A binder for this site on a DUF6894 domain-containing protein from Alphaproteobacteria faces mixed chemistry. Aromatic and aliphatic side chains, which favor burial, lie among aspartates and arginines, which are costly to bury without a partner. All structures and binding effects described here are computed, not measured.

Target sequence: MPRFFFNVHDGSEHPDAEGTELPDIAAARAYAVRYFGDLLRGDPCAFWNGEEWKMEVTDEAGLLLFSLHFHGVDSPALAPHGPTILI

Starting minibinder: SARKARALIEYTARRDRLLARMRRIDELLAELAGSDFSSQHREVISHRLVRRRQRLRARLRRARRRFRRIMAQ

Predicted structure:
């Protein structure tokens, strides 16, 4: 089975030294979504502290096959001079 | 007194919310242990869950100290 490497960047580097054997790229995509999702769920507050998250998936030769990116974007309504709030 | 009664209501609600969040993390750790992720990936996820649980526990300790000070007045 081909081996895939799931390298995470969340403000720090988390290289995948061992890799995971999976039957094909469709399985690698599914694994990547599950893994990325559980990382986000594990520390949701860290995401909103301004860190941009990505996962880069490579083969054994180091060739980038695909990447996942997770961005939060606030609307102008949350800016310091945005909504009027009566106190 | 009315101040102590309000403090009890507010503390009880905060305690219960923090404990519920900590129990949810324990459920996630148990789910992770049964997952088909590699051991390296499980460790990365669990480290984050454990750190989050530690922060919640610290918040609970601070809330409890604040409540005890009010009740001692």
């Amino acid at each position: 089975m081909p081996r895939f490497f799931f390298n995470v960047h969340d403000g720090s580097e988390h290289p995948d030294a061992e890799g995971t054997e999976l039957p094909d790229i469709a399985a690698a995509r599914a694994y990547a979504v599950r893994y990325f999702g559980d990382l986000l769920r594990g520390d949701p507050c860290a995401f909103w502290n301004g860190e941009e998250w990505k996962m880069e998936v490579t083969d054994e030769a180091g060739l980038l096959l695909f990447s996942l990116h997770f961005h939060g974007v606030d609307s102008p309504a949350l800016a310091p001079h945005g909504p009027t709030i009566l106190i | 007194s009315a101040r102590k009664a309000r403090a009890l209501i507010e503390y009880t609600a905060r305690r219960d919310r923090l404990l519920a969040r900590m129990r949810r993390i324990d459920e996630l750790l148990a789910e992770l242990a049964g997952s088909d992720f590699s051991s390296q990936h499980r460790e990365v996820i669990s480290h984050r869950l454990v750190r989050r649980r530690q922060r919640l526990r610290a918040r609970l300790r601070r809330a409890r100290r604040r409540f005890r000070r009010i009740m001692a007045q």

The binder meets the target with two helices and their connecting loop. Each round makes two swaps in the parent sequence, the best design so far, and is judged against it. Swaps always name binder residues.

## Round 1: positions 40 and 52

How would binding shift with Gln40His and Arg52Ser, both in helix 2?

Result: It would probably not shift, so the parent stays. Gln40 hydrogen-bonds to the backbone of target Pro15, whereas histidine rests against target Glu18. Ser52 trades arginine's hold on the target's Arg41 backbone and Pro44 for contact with Asp43. The new contacts may offset the lost ones.

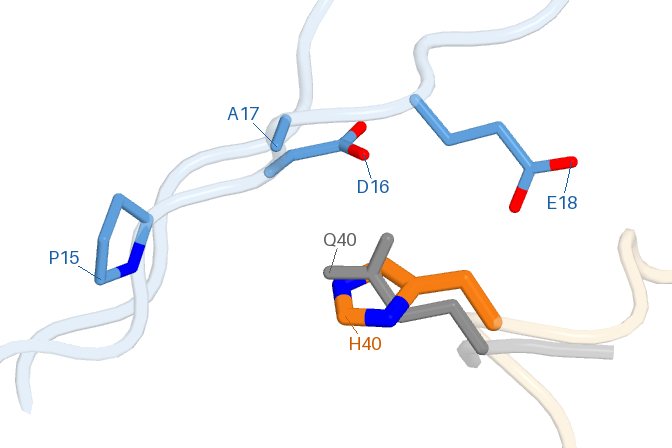
Gln40His beside target Pro15 to Glu18, with the old side chain gray, the new one orange and target residues blue. Each close-up shows one of several predicted models, with close polar atoms joined by dashes; the text counts only contacts that most of the models share.

## Round 2: positions 24 and 49

Are Arg24Asp in helix 1 and Leu49Ile in helix 2 favorable or unfavorable for binding?

Result: Favorable, by prediction, and both carry forward. Arg24 sits near the like charge of target Arg41, while Asp24 makes no lasting contact. Ile49 covers target Gly42 as leucine does. Relief of repulsion is a plausible cause, though neither swap is tested alone.

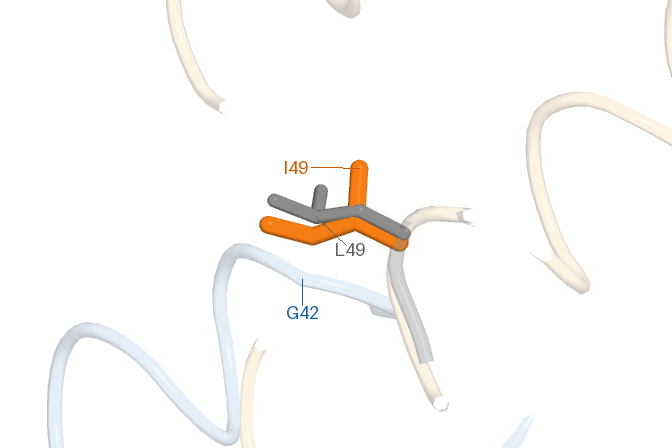
Leu49Ile beside target Gly42.

## Round 3: positions 28 and 41

Would Leu28Met in helix 1 and His41Phe in helix 2 make binding worse or better?

Result: Worse, as modelled, with no reliable placement of the binder. In the parent, Leu28 leans on target Arg41, and His41 nestles among target Phe6, Tyr31 and Tyr35, hydrogen-bonding to Asp16 and Tyr31. Phenylalanine's ring cannot make those bonds, which may contribute.

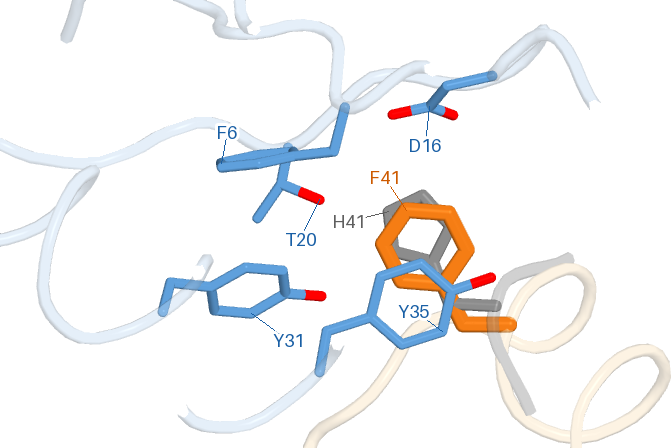
His41Phe among target Phe6, Asp16, Tyr31 and Tyr35.

## Round 4: positions 45 and 51

What do Ile45Met and Arg51Asp, both in helix 2, do to binding?

Result: They erode predicted binding sharply, leaving the complex uncertain. The parent's Ile45 fits against target Tyr35, Asp38 and Leu39, and Arg51 only grazes target Asp43. Flexible methionine may fit less snugly, and the new aspartate may repel Asp43.

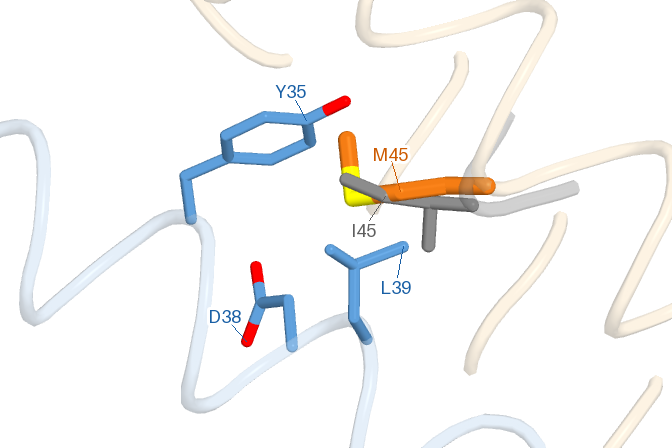
Ile45Met against target Tyr35, Asp38 and Leu39.

## Round 5: positions 49 and 55

How would binding respond to Ile49Ser and Arg55His in helix 2?

Result: It would likely weaken greatly, and no dependable pose emerges. Ile49 covers target Gly42, and Arg55 forms a salt bridge with target Asp43. Serine offers little nonpolar surface and histidine is mostly uncharged, so both interactions are probably compromised.

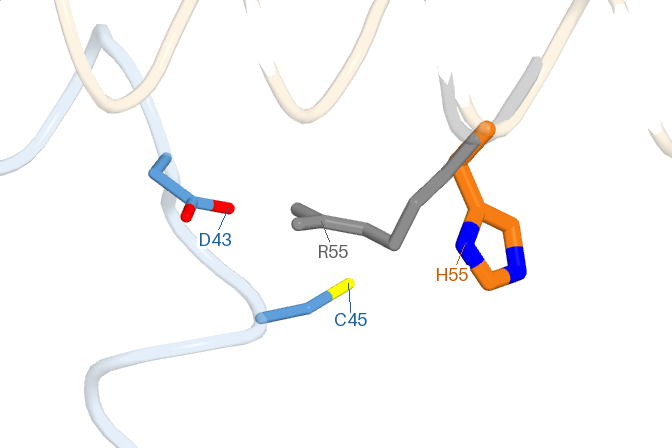
Arg55His near target Asp43 and Cys45, with the variant overlaid on the parent's pose.

## Round 6: positions 41 and 52

Are His41Val and Arg52Leu, in helix 2, favorable or unfavorable?

Result: Neither; the prediction looks neutral and the parent stays. Val41 gives up histidine's hydrogen bonds and touches only target Tyr35. Leu52 leaves target Arg41, Asp43 and Pro44 for Gly42, which binder Ile49 no longer contacts. Binder Gln40 gains a backbone hydrogen bond with target Glu18, perhaps compensating in part.

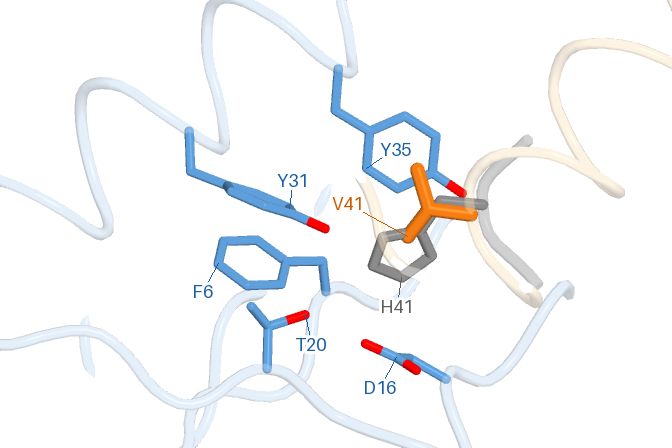
His41Val among target Phe6, Asp16, Tyr31 and Tyr35.

## Round 7: positions 37 and 40

Would Phe37Tyr in the loop and Gln40Ile in helix 2 make the binder worse or better?

Result: Neither, in the model, so neither is kept. Tyr37 retains phenylalanine's contacts with target Tyr31, Arg34 and Tyr35, and adds hydrogen bonds to Asp38 and the nearby backbone. Ile40 touches target Ala17 and Glu18 but loses glutamine's bonds to the Pro15 and Ala17 backbone. Binder Val44 gains target His14, while binder Ser38 loses its bond to Tyr31. Gains and losses seem to cancel.

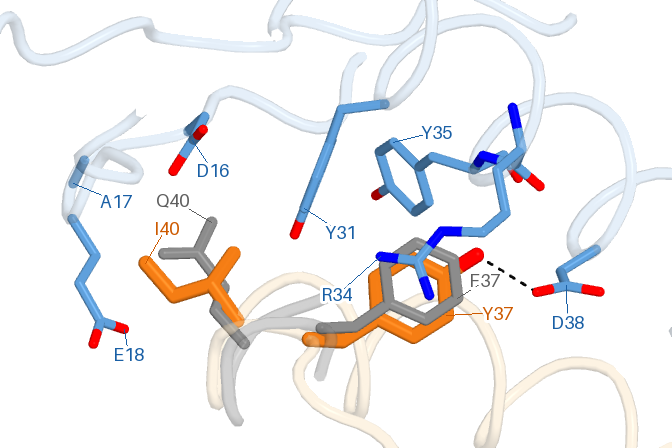
Phe37Tyr and Gln40Ile with target Ala17, Glu18, Tyr31, Arg34, Tyr35 and Asp38.

## Round 8: positions 38 and 52

How do Ser38Leu in the loop and Arg52Lys in helix 2 change binding?

Result: Predicted binding falls steeply, and the binder's position becomes doubtful. Ser38 bonds to target Tyr31 through its backbone, and Arg52 reaches target Arg41, Asp43 and Pro44. Leucine keeps that backbone and lysine keeps the charge, so the contacts offer no clear explanation.

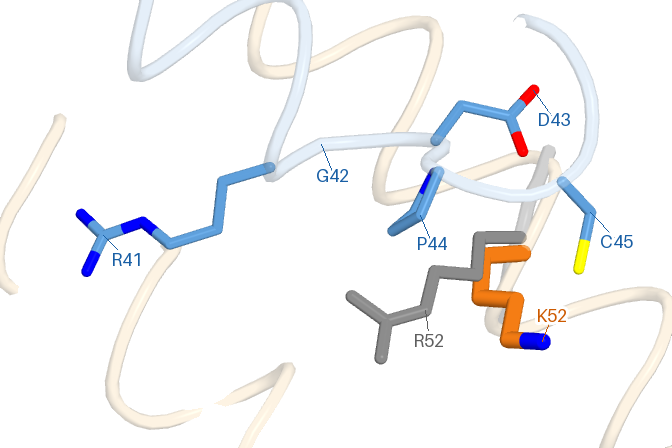
Arg52Lys near target Arg41 to Cys45, with the variant overlaid on the parent's pose.

## Round 9: positions 44 and 45

How would binding shift if helix 2 took on Val44Arg and Ile45Phe?

Result: It would likely weaken a great deal, with no trustworthy pose. Val44 only brushes target Tyr35 and Leu39, while Ile45 sits against both and Asp38. Two larger side chains, one charged, may crowd this largely nonpolar patch.

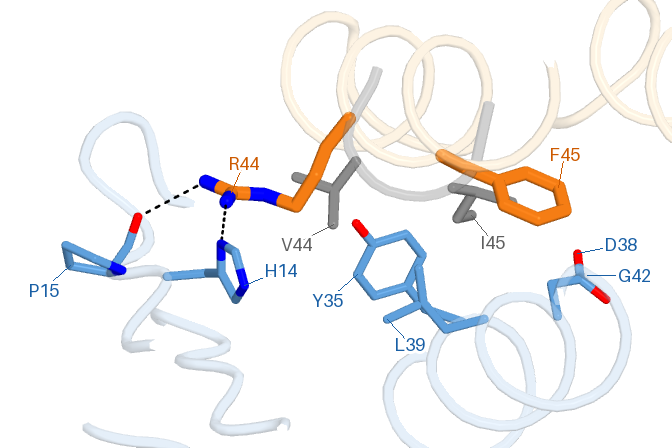
Val44Arg and Ile45Phe near target His14, Tyr35, Asp38 and Leu39.

## Round 10: positions 48 and 51

Do Arg48Met and Arg51Glu in helix 2 favor or disfavor binding?

Result: They disfavor it in the prediction. Met48 keeps arginine's contact with target Leu39 and adds Asp43 and Trp53, but loses the salt bridge to Asp10. Glu51 loses a glancing contact with target Asp43. Shedding positive charge beside these aspartates may outweigh the added packing.

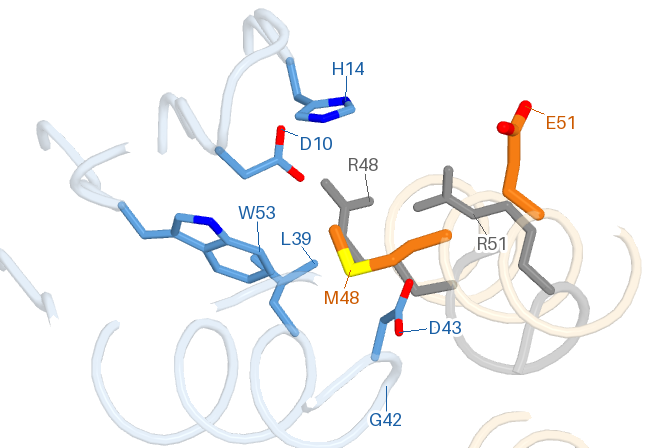
Arg48Met and Arg51Glu near target Asp10, Leu39, Asp43 and Trp53.

## Round 11: positions 37 and 40

Would binding be worse or better with Phe37Lys in the loop and Gln40Leu in helix 2?

Result: Much worse, as computed, and the complex is poorly defined. Lysine replaces the ring lying against target Tyr31, Arg34 and Tyr35, bringing a like charge toward Arg34. Leucine cannot make Gln40's side-chain hydrogen bonds. Since nonpolar Ile40 is tolerated in round 7, suspicion falls mainly on Lys37.

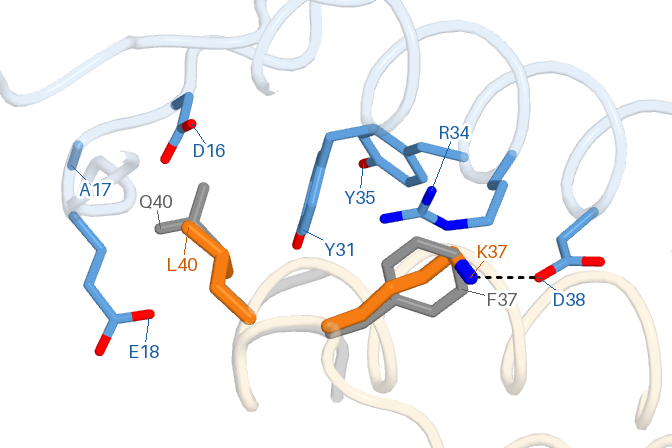
Phe37Lys and Gln40Leu with target Ala17, Glu18, Tyr31, Arg34 and Tyr35.

## Round 12: positions 48 and 55

What effect do Arg48Leu and Arg55Met in helix 2 have on binding?

Result: They erode it, according to the model. Leu48 touches target Leu39 and Trp53 but drops the salt bridge to Asp10, and Met55 drops the one to target Asp43 without finding a new partner. Losing both together may be the cost.

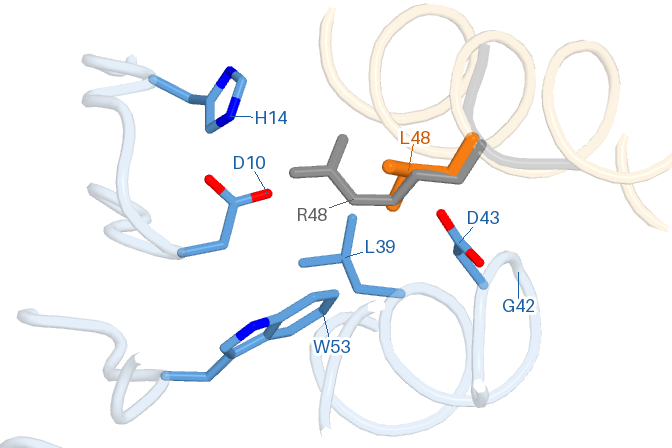
Arg48Leu near target Asp10, Leu39 and Trp53.

## Round 13: positions 41 and 48

How would His41Arg and Arg48Asp in helix 2 shift binding?

Result: It would probably weaken drastically, and the binder cannot be placed with confidence. Arginine may be too long for histidine's niche among target Phe6, Asp16, Tyr31 and Tyr35. Asp48 would put a negative charge where arginine pairs with target Asp10.

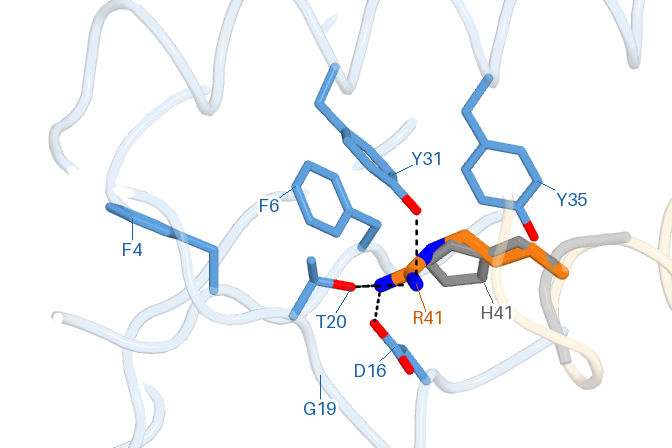
His41Arg among target Phe6, Asp16, Tyr31 and Tyr35.

## Round 14: positions 37 and 40

Is Phe37Pro in the loop, with Gln40His in helix 2, favorable or unfavorable?

Result: Unfavorable, by prediction, with an uncertain pose. Proline removes the aromatic ring from target Tyr31, Arg34 and Tyr35 and constrains the loop. Histidine replaces glutamine's link to the target's Pro15 and Ala17 backbone, but it is tolerated in round 1, making proline the likelier cause.

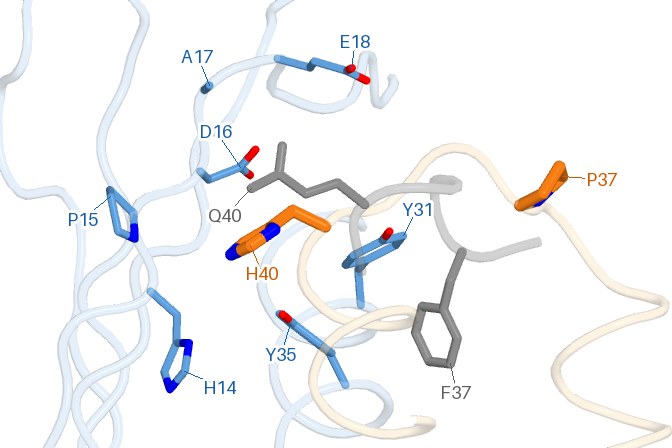
Phe37Pro and Gln40His near target Pro15, Ala17, Tyr31 and Tyr35, with the variant overlaid on the parent's pose.

## Round 15: positions 28 and 52

Would Leu28His in helix 1 and Arg52Asn in helix 2 make binding worse or better?

Result: Better, as modelled, and both enter the parent sequence. His28 keeps leucine's contact with target Arg41 and adds Asp38. The shorter Asn52 hydrogen-bonds to the backbone of target Gly42 instead of Arg41, still touching Asp43 but leaving Pro44. Compact polar groups may suit this charged stretch, though the credit cannot be divided.

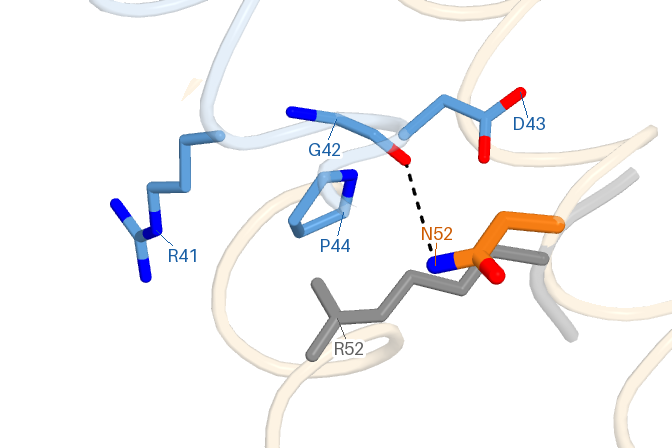
Arg52Asn beside target Arg41, Gly42, Asp43 and Pro44.

## Round 16: positions 41 and 48

What happens to binding with His41Trp and Arg48Pro in helix 2?

Result: Predicted binding erodes severely, leaving no credible pose. Tryptophan may overfill histidine's place between target Phe6, Asp16, Tyr31 and Tyr35. Proline removes the arginine that spans target Asp10, Leu39 and Trp53, and probably distorts the helix.

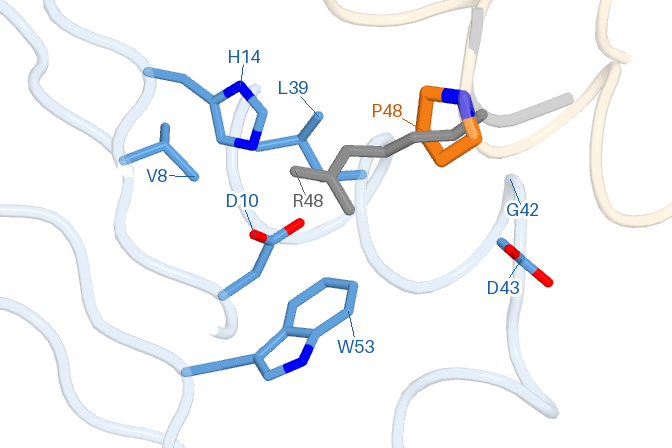
Arg48Pro near target Asp10, Leu39 and Trp53, with the variant overlaid on the parent's pose.

## Round 17: positions 14 and 55

How would binding move with Arg14Glu in helix 1 and Arg55Asn in helix 2?

Result: It would probably hold level, so the parent stays. Neither residue at binder position 14 makes lasting contact with the target. Asn55 loses the salt bridge to target Asp43, which suggests that this bridge is dispensable here.

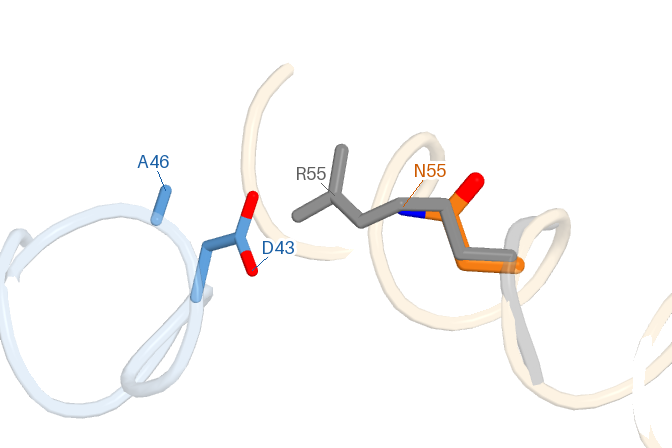
Arg55Asn near target Asp43 and Ala46.

## Round 18: positions 48 and 59

Are Arg48Leu and Arg59Phe in helix 2 favorable or unfavorable?

Result: Neither; they look neutral in the model and are not kept. Leu48 loses the bridge to target Asp10 but stays against Leu39 and Trp53. Position 59 has no persistent target contact either way. Unlike in round 12, binder Arg55 remains, so losing one bridge may be tolerable, although the parent also differs.

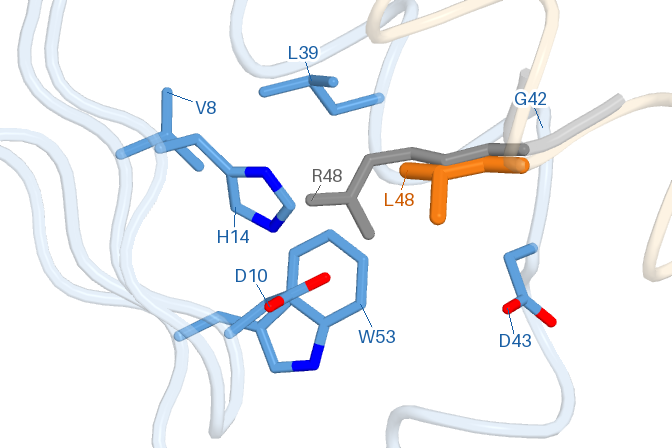
Arg48Leu among target Asp10, Leu39 and Trp53.

## Round 19: positions 48 and 53

Would Arg48Lys and Arg53Gln in helix 2 leave the binder worse or better?

Result: Better, by prediction, and both are kept. Lys48 preserves the salt bridge to target Asp10 and the contacts with Leu39 and Trp53, adding Gly42 and Asp43. Binder Val44 settles against Leu39, while binder Asn52 loses its bond to Gly42. Position 53 has no stable target contact before or after. Lysine's slimmer tip may fit better, but an indirect effect of Gln53 remains possible.

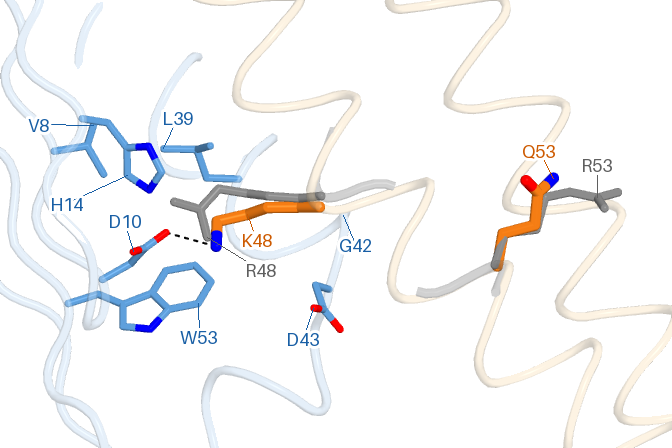
Arg48Lys among target Asp10, Leu39, Gly42, Asp43 and Trp53.

## What this target wants

The best design carries Arg24Asp, Leu28His, Arg48Lys, Leu49Ile, Arg52Asn and Arg53Gln. Its predicted binding is far better than the starting design's, and its interface is modelled with confidence.

Final sequence: SARKARALIEYTARRDRLLARMRDIDEHLAELAGSDFSSQHREVISHKIVRNQQRLRARLRRARRRFRRIMAQ

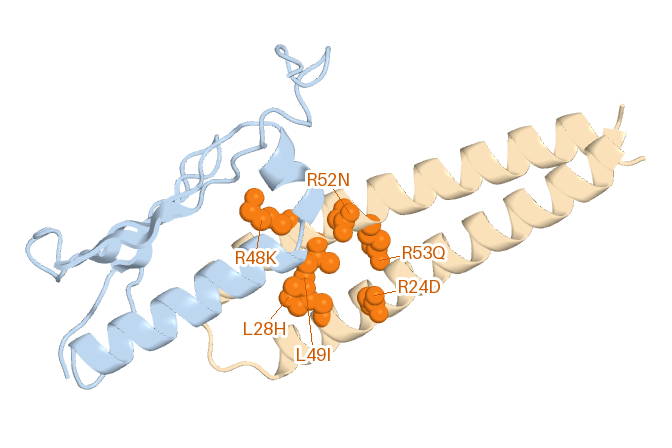
The final complex, with the target pale blue, the binder pale orange and side chains that differ from the start as orange spheres.

Because swaps come in pairs, preferences at single positions are inferences. Around the target's Tyr31, Tyr35 and Leu39, the predictions favor an aromatic ring at binder position 37, histidine at 41 (valine is tolerated), and compact branched side chains at 44 and 45. Isoleucine at 49 covers target Gly42. At 48 they favor lysine, whose chain lies along target Leu39 and Trp53 while its charge meets Asp10.

Around that center, the favored design has Asp24 in place of a positive charge near target Arg41, and polar His28 and Asn52. Binder Glu31 and Asp36 pair with target Arg41 and Arg34 but are never varied. Positions 40 and 55 accept some substitutions.

The predictions disfavor designs that lose the aromatic ring at 37, enlarge 41, 44 or 45, shrink 49 to serine, or put proline in helix 2. They also argue against acidic side chains at 48 or 51, and against giving up the salt bridges to target Asp10 and Asp43 together.